Mutations in a minibinder against MobC

The target was the plasmid mobilization relaxosome protein MobC, from Clostridia.

Target sequence: MKLRERKITVRLTDAERGHLLEQAELAGLKIEPFVRNVILGVQMQPRPKEEWAELLRQTSGIANNINQITKRVNSGEPVTEETLRLIADMQSQIWEKLKAF

Starting binder sequence: MEEKVKEFEEIYKAVQELLKSGIKSEKEVEEFKENLPFSEKAMKLLEKYFEKAKKKHPKNIKLALLQAQNNAMMEILSQ

Co-folded model of the target and the binder:
Amino acid sequence: MKLRERKITVRLTDAERGHLLEQAELAGLKIEPFVRNVILGVQMQPRPKEEWAELLRQTSGIANNINQITKRVNSGEPVTEETLRLIADMQSQIWEKLKAF
Amino acid sequence: MEEKVKEFEEIYKAVQELLKSGIKSEKEVEEFKENLPFSEKAMKLLEKYFEKAKKKHPKNIKLALLQAQNNAMMEILSQ
């Protein structure tokens, strides 16, 4: 038998508490089972902001690498297929992370 | 945000197919683009950055494609 042994404490304004009581009454539930139903029924999406900024930093780094390669090519160096594959691989890694969102 | 990610997905897949096919010239890129089921928005985004990248890398179409893809991703991520 599983027991409910964990609790949280949440501070509410009077208006927030009033809303909670009203919604629980409309659902025909006491407060605790009402809160459990809401928590279990809510699906949250991942918060992508920090991960998004990291992807932007990585993408900007690739842009800097391409600019440095461009300077070398303009000075007469050839671009190798190996260099092109390295750039494409870095972009592929970024895309794989973006796809997961 | 989701709309722009989808636009980039089309660009990314198109560029990856171009790179796999061994394309060496702008003419081959234009012929390949005609056969892709792109949205008009994705085509405009790729064209915008590919034209800029061709000016920077006139001798290497693959590098231009990679830079165009990278710039498109930066635009999407910058929102």
């Amino acid at each position: 038998m599983k027991l409910r042994e964990r609790k949280i404490t949440v501070r509410l304004t009077d208006a927030e508490r009033g809303h909670l009581l009203e919604q629980a009454e409309l659902a025909g539930l006491k407060i605790e089972p009402f809160v459990r139903n809401v928590i279990l029924g809510v699906q949250m999406q991942p918060r992508p902001k920090e991960e998004w900024a990291e992807l932007l930093r990585q993408t900007s780094g690739i842009a800097n690498n391409i600019n440095q390669i461009t300077k070398r090519v303009n000075s007469g160096e050839p671009v190798t297929e190996e260099t092109l594959r390295l750039i494409a691989d870095m972009q592929s890694q970024i895309w794989e992370k973006l796809k997961a969102f | 945000m989701e709309e722009k990610v989808k636009e980039f997905e089309e660009i990314y897949k198109a560029v990856q197919e171009l790179l796999k096919s061994g394309i060496k010239s702008e003419k081959e890129v234009e012929e390949f683009k005609e056969n892709l089921p792109f949205s008009e928005k994705a085509m405009k985004l790729l064209e915008k950055y590919f034209e800029k990248a061709k000016k920077k890398h006139p001798k290497n179409i693959k590098l231009a494609l990679l830079q165009a893809q990278n710039n498109a991703m930066m635009e999407i991520l910058s929102q």

All structures and binding outcomes described here were computed, and none was measured.

1. The first variant was Y12R+L77S. Binder Y12, in helix 1, hydrogen-bonded to target S92 and lay against W95, while L77, in helix 4, nestled among target W52, L55 and L56. The variant was expected to be a much weaker binder than the starting design, which remained the current lead. It could not be placed reliably on the target. Serine probably left that hydrophobic patch uncovered, though arginine may also have contributed.

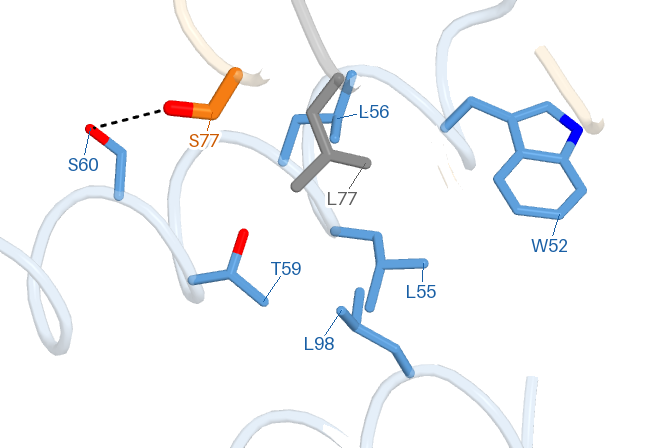
L77S is shown near target W52, L55 and L56, with the old side chain gray, the new one orange and target residues blue. Each close-up shows one of several predicted models, with close polar atoms joined by dashes; the text counts only contacts that most of the models share.

2. Next came K24I+N70T. Binder K24, in a loop, had no lasting target contact, but N70, in helix 4, touched target I62 and hydrogen-bonded to Q91 and the backbone of T59. The pair ranked far worse, with no dependable binding geometry. Threonine may have been too short to bridge those polar partners, although its effect was not isolated.

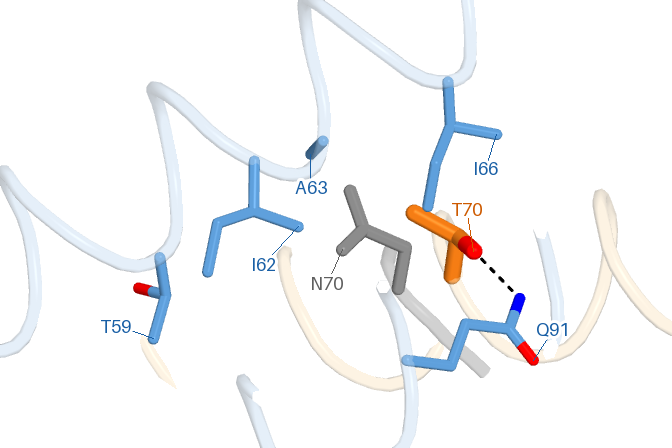
N70T is shown with target T59, I62 and Q91.

3. L63I+N70S replaced the same asparagine along with binder L63, a helix 4 residue resting on target L84. This was computed to be highly unfavorable, and the binder's position became uncertain. Serine, like threonine, lacks the reach and amide group of asparagine, so the same explanation could apply, but isoleucine might have added to the damage.

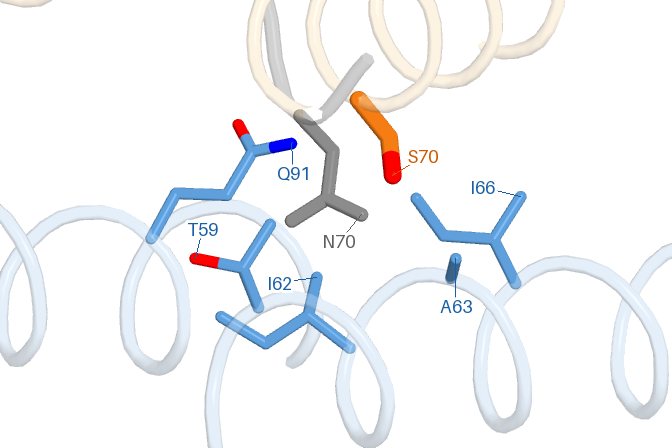
N70S is shown with target T59, I62 and Q91.

4. L66V altered a helix 4 leucine that lay against target L84, I87 and A88 and made a backbone hydrogen bond with Q91. The variant ranked worse than the current lead. Valine touched only I87, the binder shifted, and the salt bridge from binder K62 to target E81 disappeared. The shorter side chain seemed unable to span this nonpolar surface.

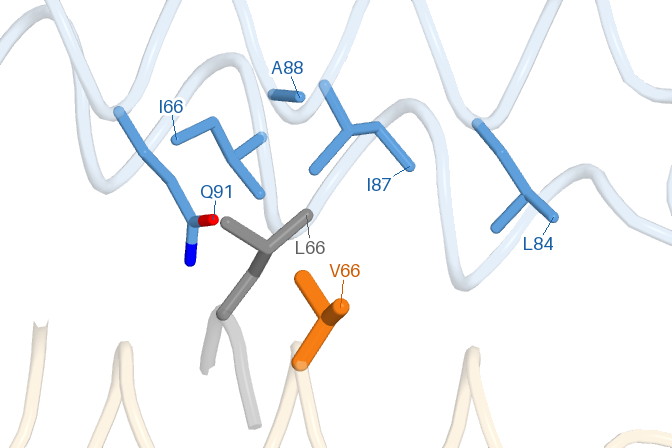
L66V is shown with target L84, I87, A88 and Q91.

5. K62R+Q69F changed two polar residues of helix 4. Binder K62 paired with target E81 and touched L84, while Q69 hydrogen-bonded to target Q91. A weaker binder was expected from this combination. In a shifted complex, arginine kept the salt bridge but left L84, and phenylalanine found no stable partner. Losing the bond to Q91 was a plausible cost, though either mutation could have been responsible.

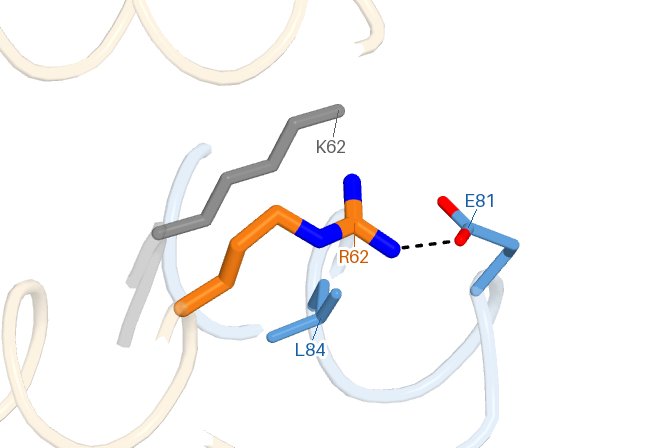
K62R is shown with target E81 and L84.

6. F8T replaced a helix 1 phenylalanine that leaned on target W95. It ranked about level with the current lead and was not kept. Threonine only grazed target W95 and L98. As the binder moved, its N70 gained contacts with target A63 and I66, while the K62 salt bridge was lost. The aromatic ring appeared dispensable, perhaps because gains offset losses.

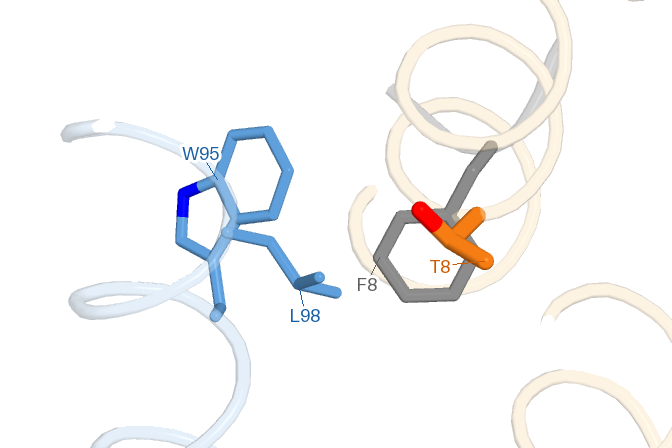
F8T is shown with target W95 and L98.

7. F8H+E9S changed neighboring helix 1 residues that both touched target W95. The pair was computed to be unfavorable. Histidine contacted target I94, W95 and L98, and serine still met W95, but the binder shifted and its Y12 lost the hydrogen bond to target S92. A polar ring may have suited that greasy patch poorly, or the glutamate may have been missed.

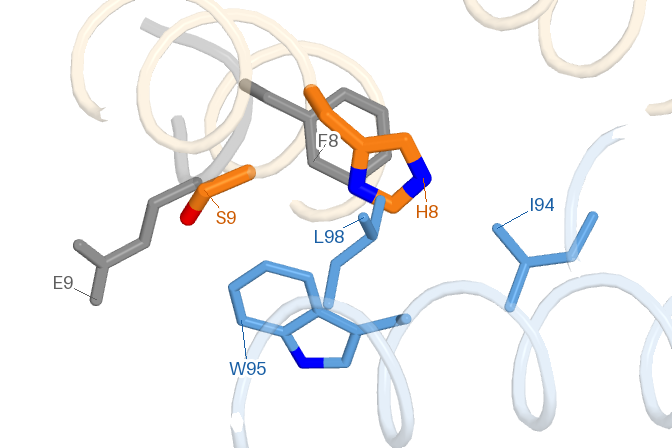
F8H and E9S are shown with target I94, W95 and L98.

8. F8T+K56H again removed the phenylalanine beside target W95, and also replaced a helix 3 lysine that only brushed target N67. This variant ranked better and became the current lead. Threonine rested on W95, while histidine lay at the fringe of target T70 and N74. Elsewhere, binder E9 gained a salt bridge to target K99, and binder K59 a hydrogen bond to the backbone of target N74. Since F8T alone had been neutral, K56H probably helped, alone or together with it, through these indirect adjustments.

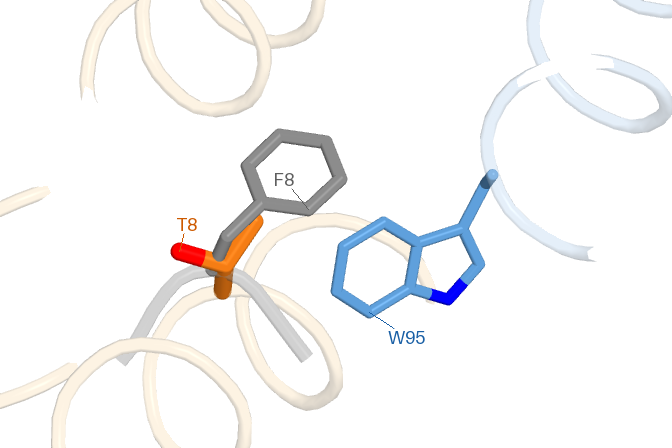
F8T is shown with target W95.

9. H57Y+L77W enlarged two side chains. In the current lead, the loop residue H57 touched target I66, N67 and T70 and hydrogen-bonded to T70, while binder L77 contacted target W52, L55, L56, T59 and L98. The result was expected to be a far weaker binder. Tyrosine moved toward target V73 and N74, tryptophan missed L55 and T59, and the recently gained bonds from binder E9 and K59 vanished. Extra bulk at either site may have forced the accompanying shift of the binder.

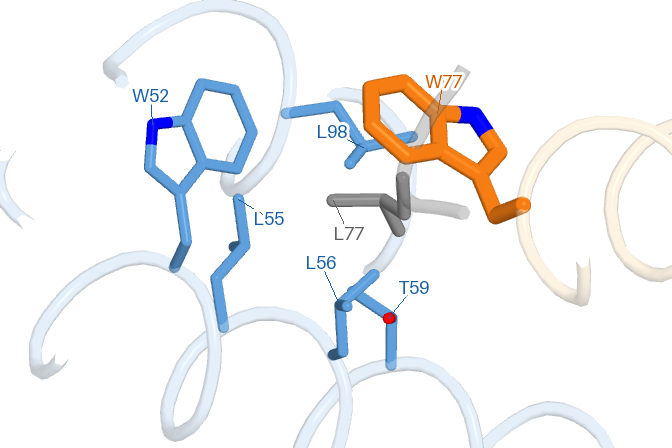
L77W is shown with target W52, L55, L56, T59 and L98.

10. M73Q+L77I changed that same leucine and its helix 4 neighbor M73, which lay against target T59, Q91, I94 and W95. The variant ranked much worse, and no trustworthy complex emerged. Glutamine would bring a polar group into largely hydrophobic surroundings, and isoleucine branches closer to the backbone than leucine. Either could have disturbed the packing.

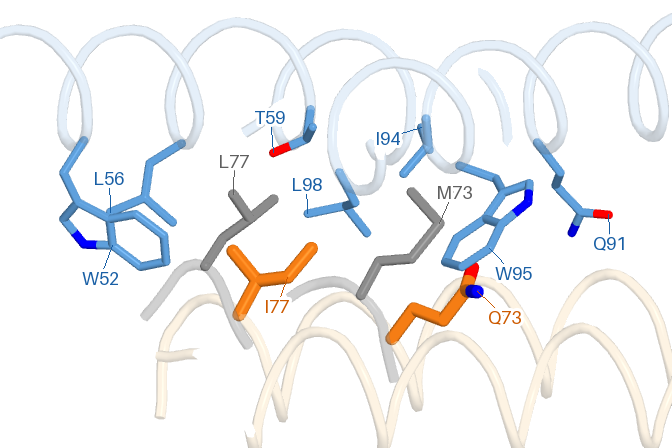
L77I and M73Q are shown with target W52, L56, T59, I94 and W95.

11. T8I+H57V placed branched hydrophobic residues where binder T8 met target W95 and binder H57 met target I66, N67 and T70. It ranked worse than the current lead. Isoleucine added a contact with target L98, but valine reached only T70 and could not hydrogen-bond through its side chain. The bonds from binder E9 and K59 were lost again. Histidine may have helped seat the loop, although it was never replaced alone.

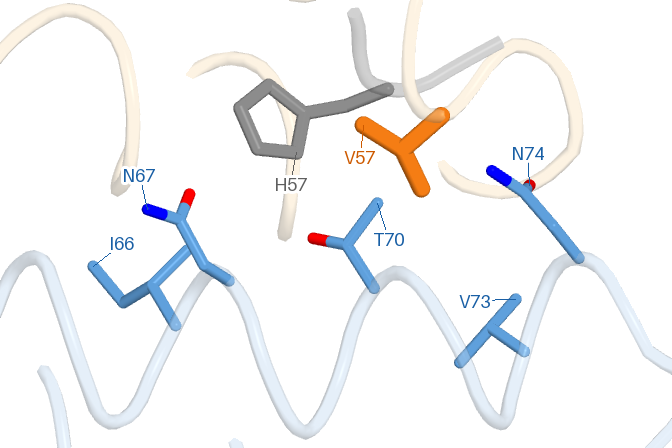
H57V is shown with target I66, N67 and T70.

12. Y12S+M74Q removed the binder tyrosine beside target S92 and W95 and a helix 4 methionine lying on target L56 and T59. The mutations were computed to be strongly unfavorable, leaving the binding arrangement unresolved. Both gave up nonpolar surface, which probably mattered, but their shares could not be separated.

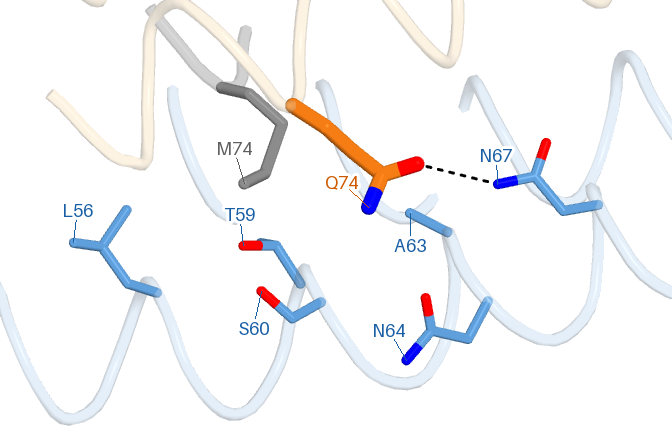
M74Q is shown with target L56, T59, S60 and A63.

13. Y12L changed only the tyrosine, which hydrogen-bonded to target S92 and packed against S92 and W95. This variant was expected to be a stronger binder and took over as the current lead. Leucine gave up S92 but stayed on W95, and binder E9 added packing against target K99. The hydroxyl was evidently unnecessary, and a compact hydrophobic group may have fitted the tryptophan better. That reading also suited the earlier results with arginine and serine.

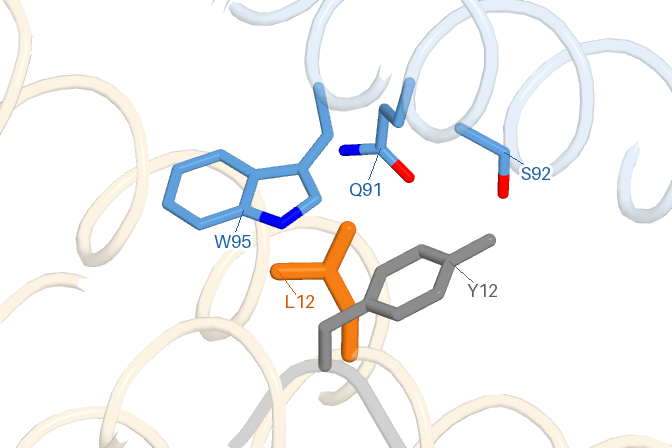
Y12L is shown with target Q91, S92 and W95.

14. L12I exchanged the new leucine, resting on target W95, for its isomer. It ranked far worse, and the model offered no reliable placement. Hydrophobicity alone therefore seemed insufficient. Isoleucine branches at the beta carbon, unlike leucine or tyrosine, and may have fitted the helix or the tryptophan less well.

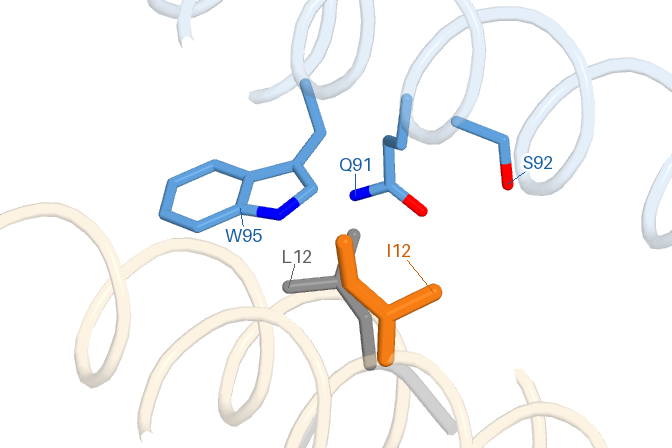
L12I, overlaid on the earlier design's pose, is shown with target Q91, S92 and W95.

15. Q67I replaced a helix 4 glutamine that only skimmed target A63, I66 and N67. The mutation was computed to be very unfavorable, and the complex became uncertain. Such light contacts did not explain so large an effect, though branching near the backbone might again have played a part.

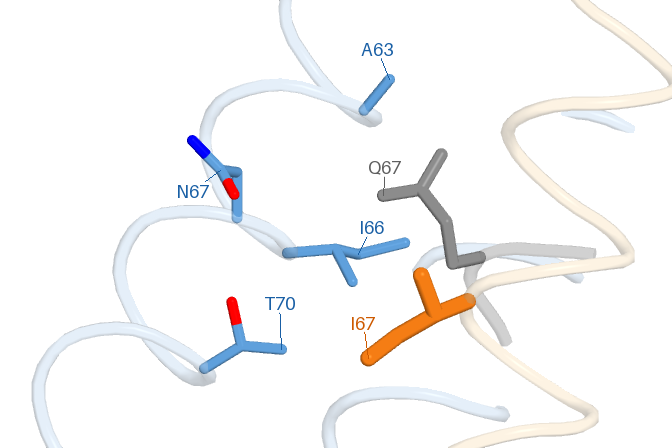
Q67I is shown with target A63, I66 and N67.

16. K59R+L66Y changed the loop lysine bonded to the backbone of target N74 and the binder leucine covering target L84, I87 and A88. A much weaker binder was expected, and no convincing arrangement was found. Tyrosine may have been too large where valine had seemed too small, but a contribution from arginine could not be excluded.

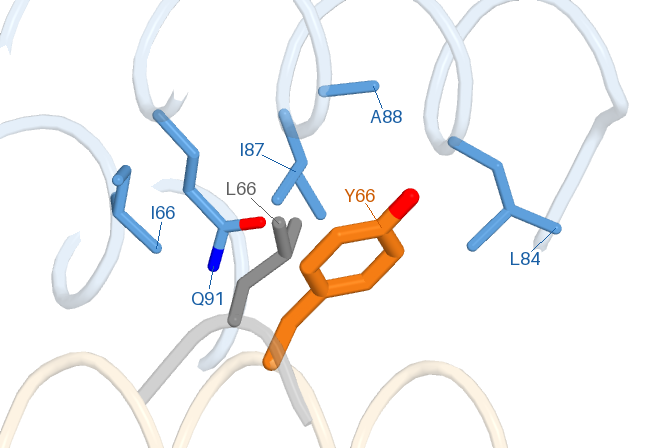
L66Y is shown with target L84, I87, A88 and Q91.

17. K62V replaced the binder lysine that formed a salt bridge with target E81 and lay along L84. It ranked much worse than the current lead, without a credible position on the target. Valine offered neither the charge nor the reach of lysine. The salt bridge was probably not the whole story, since F8T alone had lost it without penalty.

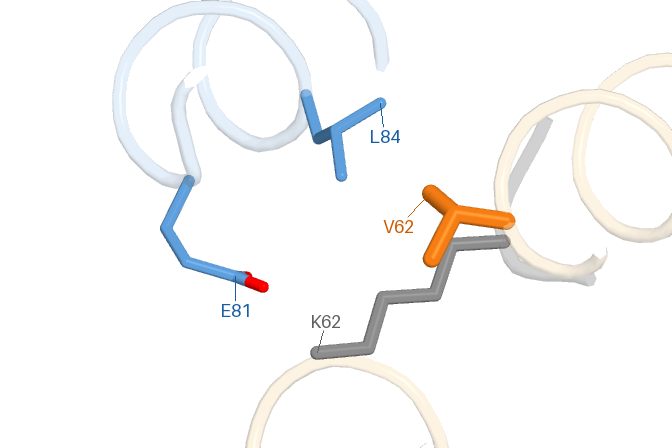
K62V, overlaid on the earlier design's pose, is shown with target E81 and L84.

The best design was variant 13, carrying F8T+Y12L+K56H. It ranked far better than the starting design, and its complex was predicted with confidence.

Final binder sequence: MEEKVKETEEILKAVQELLKSGIKSEKEVEEFKENLPFSEKAMKLLEKYFEKAKKHHPKNIKLALLQAQNNAMMEILSQ

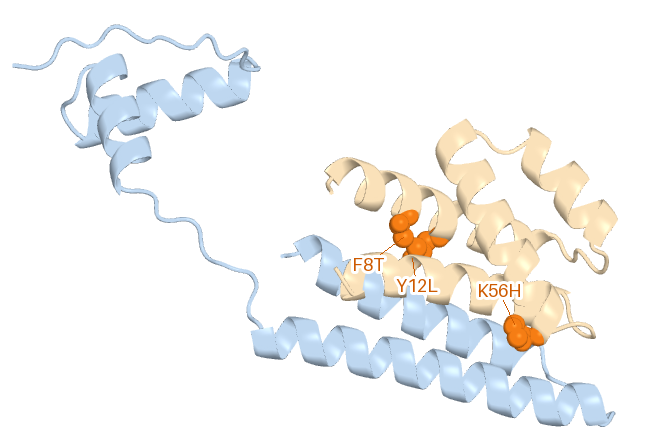
The whole final complex is shown with the target pale blue, the binder pale orange and the side chains that differ from the start as orange spheres.

Against MobC, the predictions favored keeping binder helix 4 intact. Its leucines at 63 and 66 covered the surface around target L84, L77 met target W52, L55 and L56, and the methionines at 73 and 74 flanked target T59. Between these hydrophobic anchors, the amides of binder N70 and Q69 hydrogen-bonded to target Q91, with N70 also reaching the backbone of T59. Long, positively charged K62 faced target E81.

On helix 1, the predictions favored leucine at 12 against target W95, tolerated a small threonine at 8, and retained glutamate at 9 beside target K99. Near target T70 and N74, they favored histidines at binder positions 56 and 57 and lysine at 59.

The clearest changes to avoid, each tested alone, were the beta-branched replacements L12I, K62V, L66V and Q67I. Paired mutations also argued, less directly, against shortening binder N70, making the hydrophobic anchors polar, or putting bulky aromatic rings at binder positions 57, 66, 69 and 77.